The starting design was an 81-residue minibinder that laid two helices against a mostly helical face of a bacterial cyclic nucleotide-binding domain-containing protein. All structures and changes in binding described here came from a structure prediction model's assessment of each variant, and none was measured.

Target: MCQSRLSMLQNMPIFGGIREDILEFILKTAEMITISAGEYFFHEHDAGNSLFVLEQGRAAVTKLWKNREYVLTELHDGDCFGEMALIDLGPRTASVVALNVCTAIKLSCGTIFGIYKKDIEQFTMIQMNMGREVSRRLRKMDEQSFQARVEANEFPLRPL

Starting design: MSKEEELKELEKKERRLEKFIEKFEAYYGGLGVLIYREMKRKGKSDERIRRTMSRFKNSYDVQMDILQEMLEDVREKKRAL

In silico complex, binder last:
């Protein structure tokens, strides 16, 4: 059971090349959260610097514009999010809302620092994985945001 | 959206991406120093340090190239208006 979960985690982009003993440390020290459909992991402008890894479920990254909530991109099993606050040290730049029941791993600064102390090379691997996921997501959001702004139609995924 | 509104939105996007690139560079630059110093402190071999730092730099360079390409795309769209 635990071995099956560890194998699933190792296939997630953020955990690529991460050893099982480090994943066990993460599972032991990180907060495991469950978010109901329609509930928010966090809202735009919230303070906070935890990184999240979506273990199961679907979520949407959204922004409020002219009193409407627009979906910028969707998140699926294995996606990480919330990392922008770590990089720019600012408030959340978007909201993240669960589209169905979600389970996620909430990686606090304490857990990340624990990995750093435990194995600097594994810490380095996670940081490289995170950078790759950030750029991939920004590119994806950029393409979707451009298409949504073209006034040709009604393609926010759902009008509010 | 009018061309004036589209230009204004592209200018906003350009500034945000420029700021993010600056923050990304600062974050990963600081990590590079931190990782190097910690590996030295822990007595890792020079070969192991070089290998790790090379992989780190190569990964960073790829991501920075992607971000810079995104910025250039925004600038090209502005010029096309």
């Amino acid at each position: 059971m635990c071995q099956s979960r560890l194998s699933m985690l190792q296939n997630m982009p953020i955990f690529g090349g991460i050893r099982e003993d480090i994943l066990e440390f993460i599972l032991k020290t990180a907060e495991m959260i469950t978010i109901s459909a329609g509930e928010y992991f966090f809202h735009e402008h919230d303070a906070g610097n935890s990184l999240f890894v979506l273990e199961q479920g679907r979520a949407a990254v959204t922004k409020l514009w002219k009193n409407r909530e627009y979906v910028l991109t969707e998140l699926h099993d294995g996606d990480c999010f919330g990392e922008m606050a770590l990089i720019d040290l600012g408030p959340r730049t978007a909201s993240v809302v669960a589209l169905n029941v979600c389970t996620a791993i909430k990686l606090s600064c304490g857990t990340i620092f624990g990995i750093y102390k435990k194995d600097i090379e594994q810490f380095t691997m996670i940081q490289m994985n995170m950078g790759r996921e950030v750029s991939r997501r920004l590119r994806k959001m950029d393409e979707q945001s451009f298409q949504a702004r073209v006034e040709a139609n009604e393609f926010p995924l759902r009008p509010l | 959206m009018s061309k004036e509104e589209e230009l204004k939105e592209l200018e906003k996007k350009e500034r945000r991406l420029e700021k993010f690139i600056e923050k990304f560079e600062a974050y990963y630059g600081g990590l590079g120093v931190l990782i190097y110093r910690e590996m030295k402190r822990k007595g890792k071999s020079d070969e192991r340090i070089r290998r790790t730092m090379s992989r780190f730099k190569n990964s960073y360079d790829v991501q920075m190239d992607i971000l810079q390409e995104m910025l250039e795309d925004v600038r090209e769209k502005k010029r096309a208006l």

The binder's first helix ran from a salt bridge with the target's Asp142, past Ile87 and Gly131, to Tyr116. The second returned along the target's Glu121, Met128 and Ser135. Below, residues numbered 84 or higher belong to the target, and the rest to the binder. Each candidate was made from, and compared with, the best design so far, called the incumbent.

## Candidate 1

With Lys44Arg and Ser59Tyr, predicted binding was greatly reduced. Tyr59, on the second helix, added a hydrogen bond to the backbone of the target's Met128 and reached Gly131 and Arg132. Arg44, in the loop, formed a salt bridge with Glu121, but Arg48 lost its packing there, and Phe20 and Phe24 also lost contacts. The additions may have disturbed the existing fit.

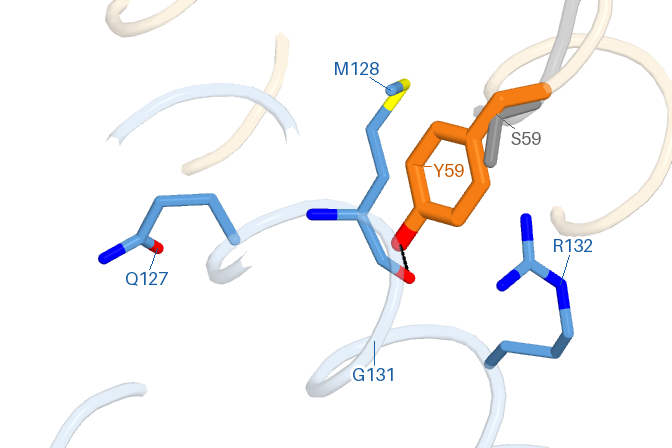
Ser59Tyr near Met128, Gly131 and Arg132, with the old side chain gray, the new one orange and target residues blue. Here and below, any dashes link polar atoms that lie close in one sampled model; the text follows the consensus of the predictions, so the two can differ.

## Candidate 2

Tyr28Trp with Ile35Val ranked far worse, and the model could not place the binder confidently. On the first helix, Tyr28 had hydrogen-bonded to the target's backbone at Gln127 and Gly131, while Ile35 had rested on Ile120 and Thr124. Losing the hydroxyl or shortening Ile35 could each have been responsible.

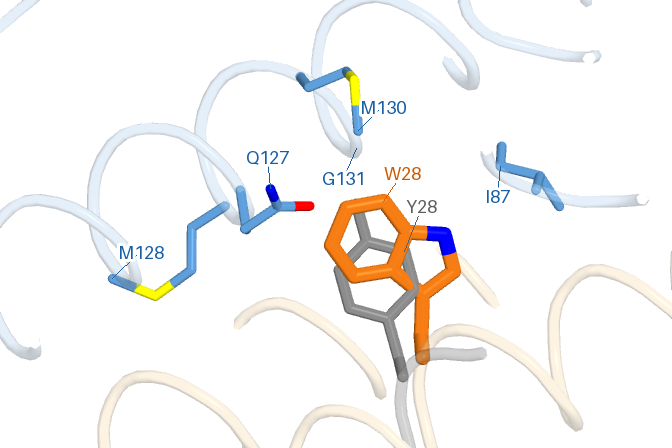
Tyr28Trp beside the target's Gln127, Met130 and Gly131.

## Candidate 3

Combining Tyr28His and Ile66Trp made the design much less likely to bind, by the model. No reliable arrangement emerged. Histidine may have been too short for Tyr28's backbone bonds, or tryptophan too bulky where Ile66, on the second helix, had only grazed Ser135 and Arg139.

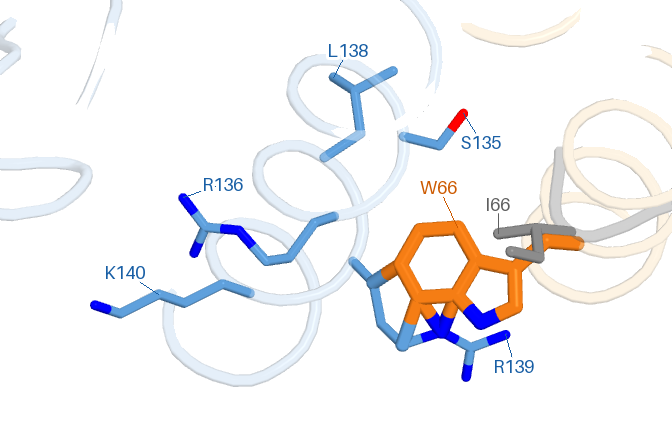
Ile66Trp near the target's Ser135, Leu138 and Arg139.

## Candidate 4

Tyr28Thr and Thr52Lys lowered predicted affinity sharply, leaving the binder's placement uncertain. Threonine kept a hydroxyl at position 28 but lacked the ring and its reach. Lysine added length and charge where Thr52 had just brushed Glu121 and Thr124. Their effects could not be separated.

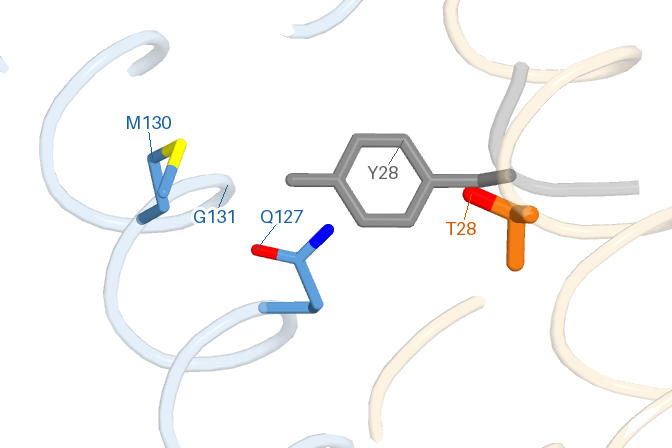
Tyr28Thr beside the target's Gln127, Met130 and Gly131.

## Candidate 5

Met70Ser was far inferior by the score. Met70, on the second helix, had lain against the target's Leu138, Arg139 and Asp142, whereas serine made no lasting contact. Gln63 also lost its packing on Ser135. Lys23 gained a salt bridge with Asp88, which apparently could not replace methionine's long, nonpolar reach.

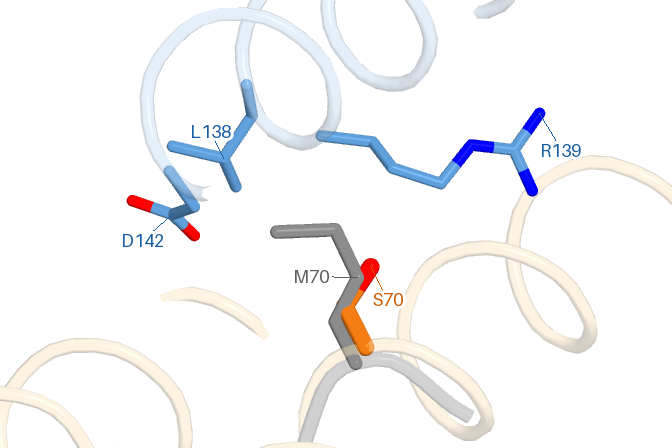
Met70Ser opposite the target's Leu138, Arg139 and Asp142.

## Candidate 6

The candidate carrying Arg48Lys and Ser59Thr ranked much worse. Thr59 stayed on Met128 and gained a hydrogen bond to Arg132. Lys48, on the second helix, still touched Glu121 but no longer formed the salt bridge. That loss was a plausible cause, though threonine's branching may also have mattered.

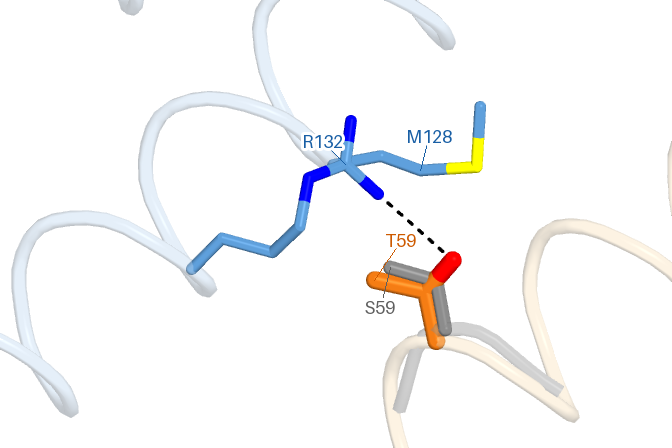
Ser59Thr beside the target's Met128 and Arg132.

## Candidate 7

Leu34Met improved predicted binding and became the incumbent. Leucine, on the first helix, had touched only Tyr116, while methionine also reached Phe123. Ile35 gained contact with Phe123 too, and Ile66 settled onto Ser135. A longer, flexible side chain seemed to fit the target's two aromatic rings better.

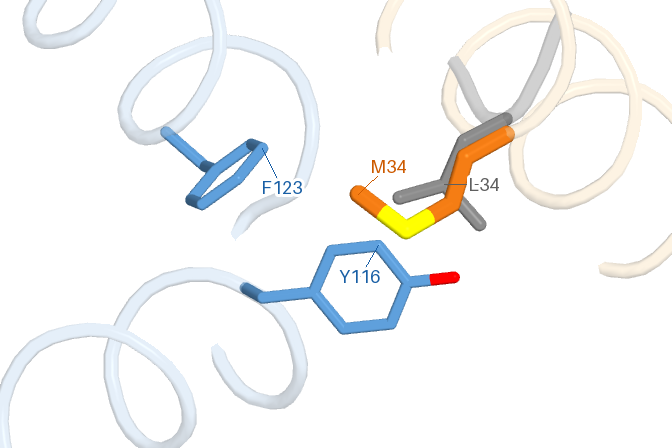
Leu34Met beside the target's Tyr116 and Phe123.

## Candidate 8

Leu31Met left predicted binding essentially unchanged and was not kept. One helical turn from position 34, methionine met Phe123 and Gln127 just as leucine had. The extra length found no new partner.

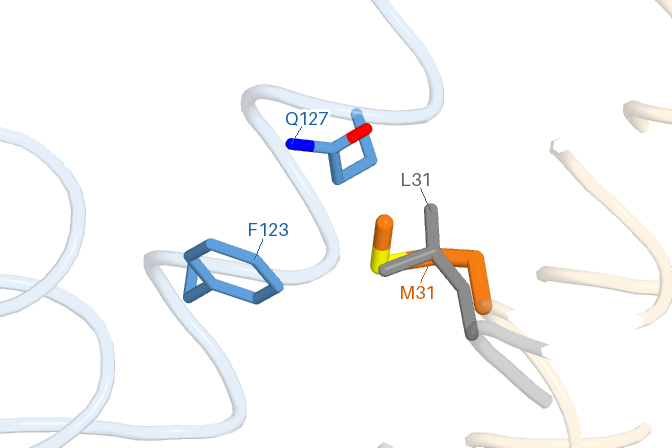
Leu31Met beside the target's Phe123 and Gln127.

## Candidate 9

With Met34Trp, predicted affinity fell steeply, and the model found no convincing complex. The site beside Tyr116 and Phe123 had accepted leucine and methionine, so the rigid double ring was probably too large.

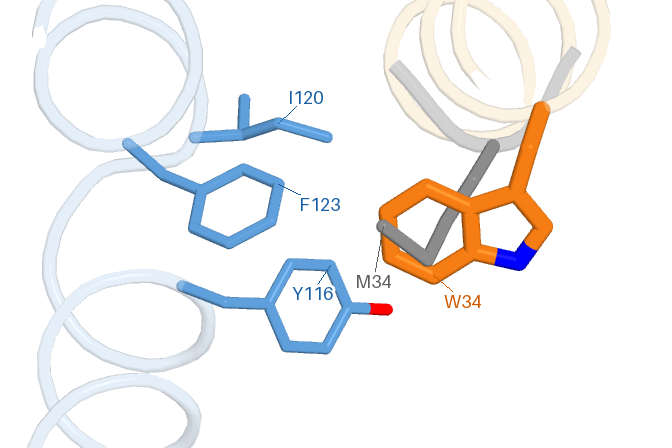
Met34Trp near the target's Tyr116, Ile120 and Phe123.

## Candidate 10

Phe24Glu greatly reduced predicted binding. Phe24, on the first helix, had covered Ile87 and Gly131, but glutamate touched only Ile87. Nearby, Phe20 came off Ile87, Tyr27 lost its packing on Gln127, and Tyr28 lost its bond to that residue's backbone. A charge on this nonpolar patch probably unsettled the whole aromatic cluster.

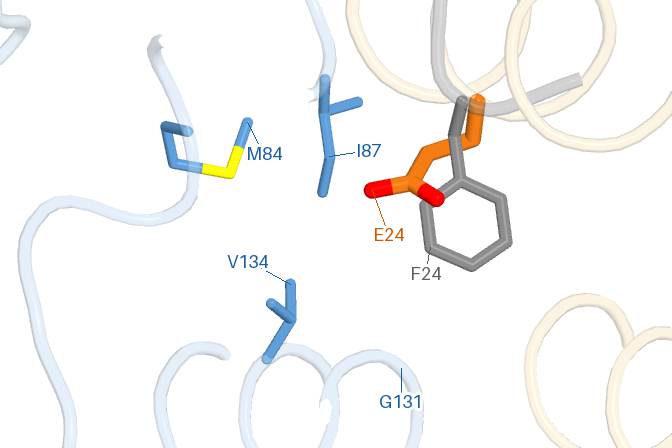
Phe24Glu near the target's Met84, Ile87, Gly131 and Val134.

## Candidate 11

Tyr28His paired with Ile66His was markedly inferior by the score. His28 had no stable contact with the target, and Tyr27 lost its packing on Gln127. His66 moved from Ser135 to hydrogen-bond with Arg139, while Glu69 lost its salt bridge to that arginine. The vacated Tyr28 site was a likely contributor.

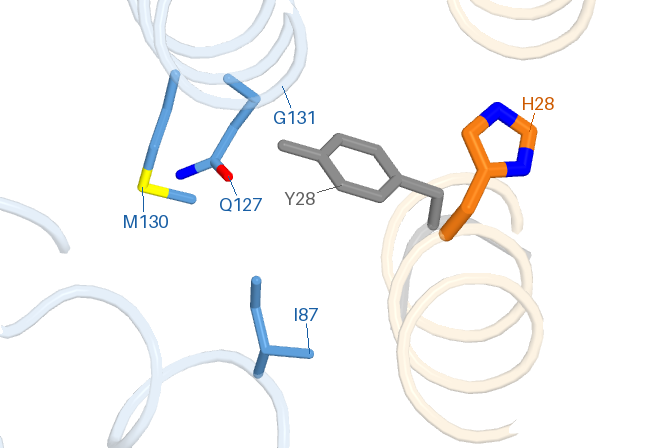
Tyr28His near the target's Ile87, Gln127 and Gly131.

## Candidate 12

Together, Tyr28His and Arg48Lys left the design far less likely to bind, by the model. Its position on the target was unresolved. The mutations altered both the residue that bonded to the target's backbone and the one that paired with Glu121, so either could have mattered.

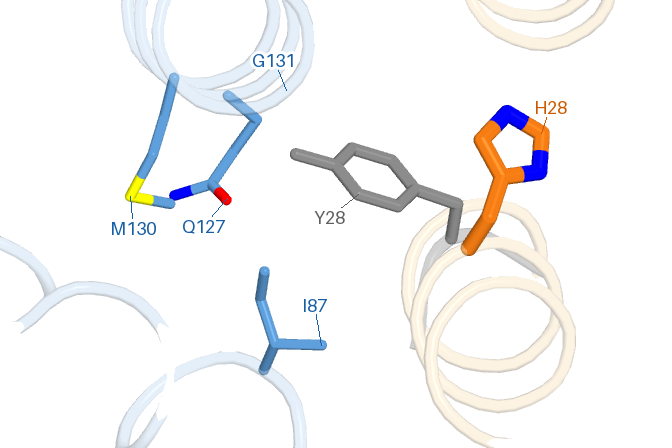
Tyr28His near the target's Gln127, Met130 and Gly131.

## Candidate 13

Lys23Val with Phe56Tyr ranked worse. Both positions kept their partners: Ile87 and Asp88 for Val23 on the first helix, and Thr124 and Met128 for Tyr56 on the second. However, Phe20 and Phe24 came off Ile87, and Ile66 off Ser135. This suggested a shifted fit, without showing which mutation caused it.

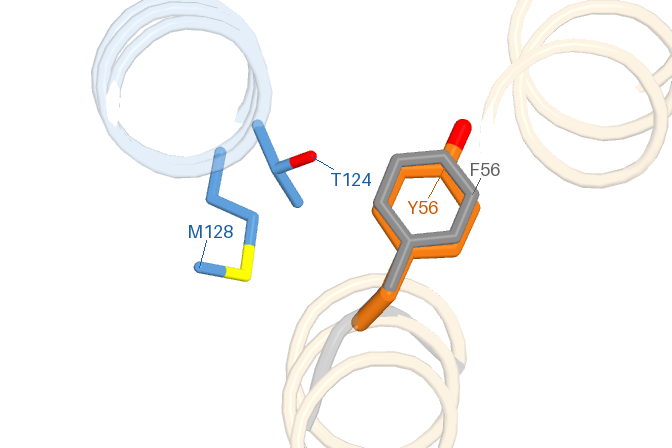
Phe56Tyr beside the target's Thr124 and Met128.

## Candidate 14

Met39Ile caused a large fall in predicted affinity. Late in the first helix, methionine had spanned Ile120 and Glu121, but isoleucine reached only Ile120. Phe24 also left Ile87. Although Tyr27 gained contact with Leu86 and Thr52 hydrogen-bonded to Glu121, the shorter, branched side chain appeared to seat the binder less well.

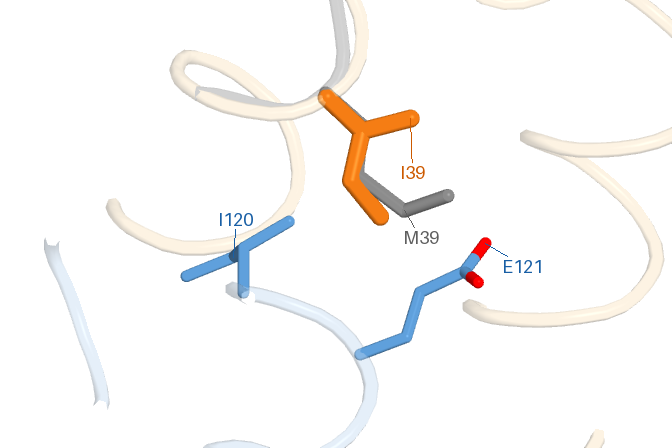
Met39Ile beside the target's Ile120 and Glu121.

## Candidate 15

Lys23Ala with Ser59Asn was superior by the score and became the incumbent. Ala23 gave up Ile87 but still touched Asp88. Where serine had only rested on Met128, Asn59 also hydrogen-bonded to its backbone and to Arg132, as suits an amide that can both donate and accept. Tyrosine and threonine had each made just one of these bonds. The combination may have helped, but neither mutation was tested alone.

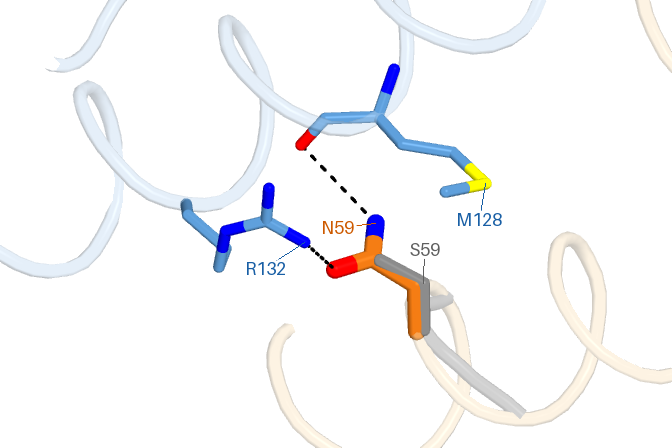
Ser59Asn beside the target's Met128 and Arg132.

## Candidate 16

With Arg48Asn and Gln63Thr, predicted binding was much reduced. Asn48 offered Glu121 a neutral hydrogen bond in place of a salt bridge. Thr63, midway along the second helix, still touched Ser135 but lost glutamine's hydrogen bond to it and its reach to Gly131 and Arg132. Phe56 also left Thr124. Both replacements may have been too short.

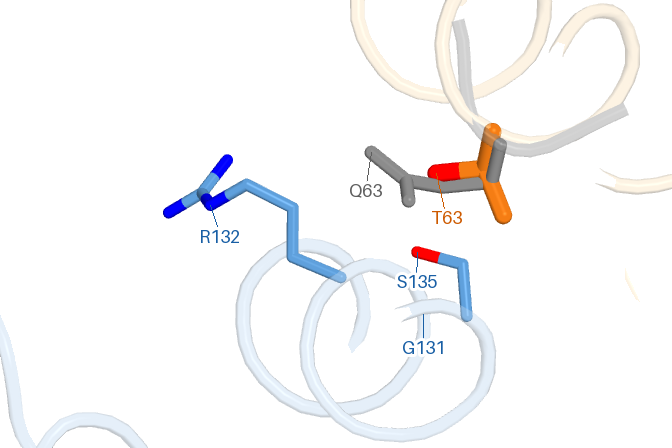
Gln63Thr near the target's Gly131, Arg132 and Ser135.

## Candidate 17

Phe56Asp ranked far worse and yielded no trustworthy placement. The ring had covered the target's Thr124 and Met128. Aspartate presumably removed that packing and put a charge against a largely nonpolar surface.

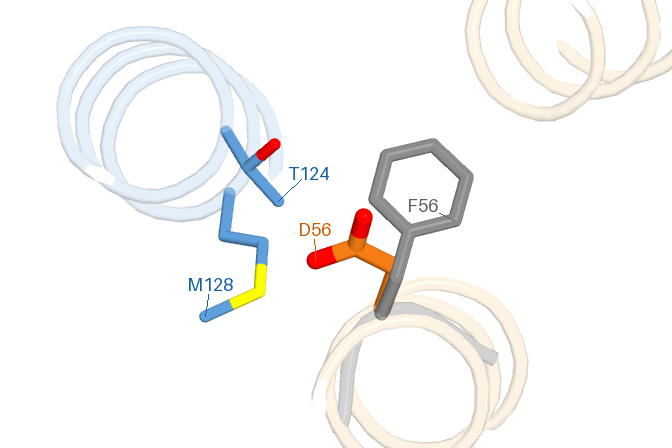
Phe56Asp near the target's Thr124 and Met128, with the variant laid onto the earlier design's pose.

## Candidate 18

Glu6Ile ranked level with the incumbent and was not kept. Near the start of the first helix, neither side chain engaged the target consistently, which probably explained the indifference.

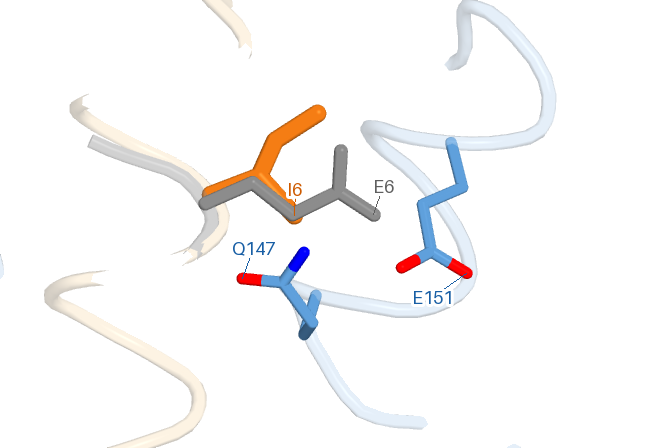
Glu6Ile with the target's Gln147 and Glu151.

## The resulting design

The best design was candidate 15, carrying Lys23Ala, Leu34Met and Ser59Asn. It ranked better than the start, and its interface was confidently predicted.

Final design: MSKEEELKELEKKERRLEKFIEAFEAYYGGLGVMIYREMKRKGKSDERIRRTMSRFKNNYDVQMDILQEMLEDVREKKRAL

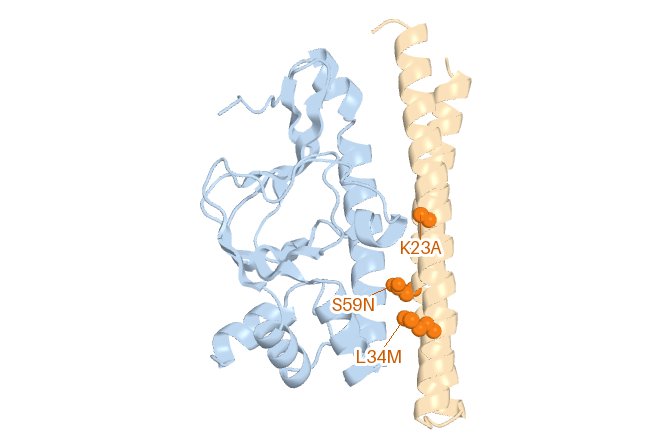
The final complex, with the target pale blue, the binder pale orange and side chains that differ from the start as orange spheres.

## What the predictions favored

On the binder's first helix, the predictions favored an aromatic cluster over the target's Ile87, Gln127 and Gly131, including Phe24 and Tyr28. Every candidate that replaced Tyr28 ranked far worse, though each carried a second mutation. Flexible methionine was preferred at position 34, against Tyr116 and Phe123, and at 39, against Ile120 and Glu121. Position 31 accepted leucine or methionine.

On the second helix, they favored nonpolar packing from Phe56 on Met128 and from Met70 on Leu138. Paired mutations pointed more tentatively to Arg48 for the salt bridge with Glu121, Gln63 for Ser135, and Asn59, accompanied by Ala23, for Met128 and Arg132.

The changes to avoid, by these predictions, were acidic residues at 24 or 56, tryptophan at 34, and shorter side chains at 39 or 70. New hydrogen bonds or salt bridges did not rescue candidates that had lost established contacts.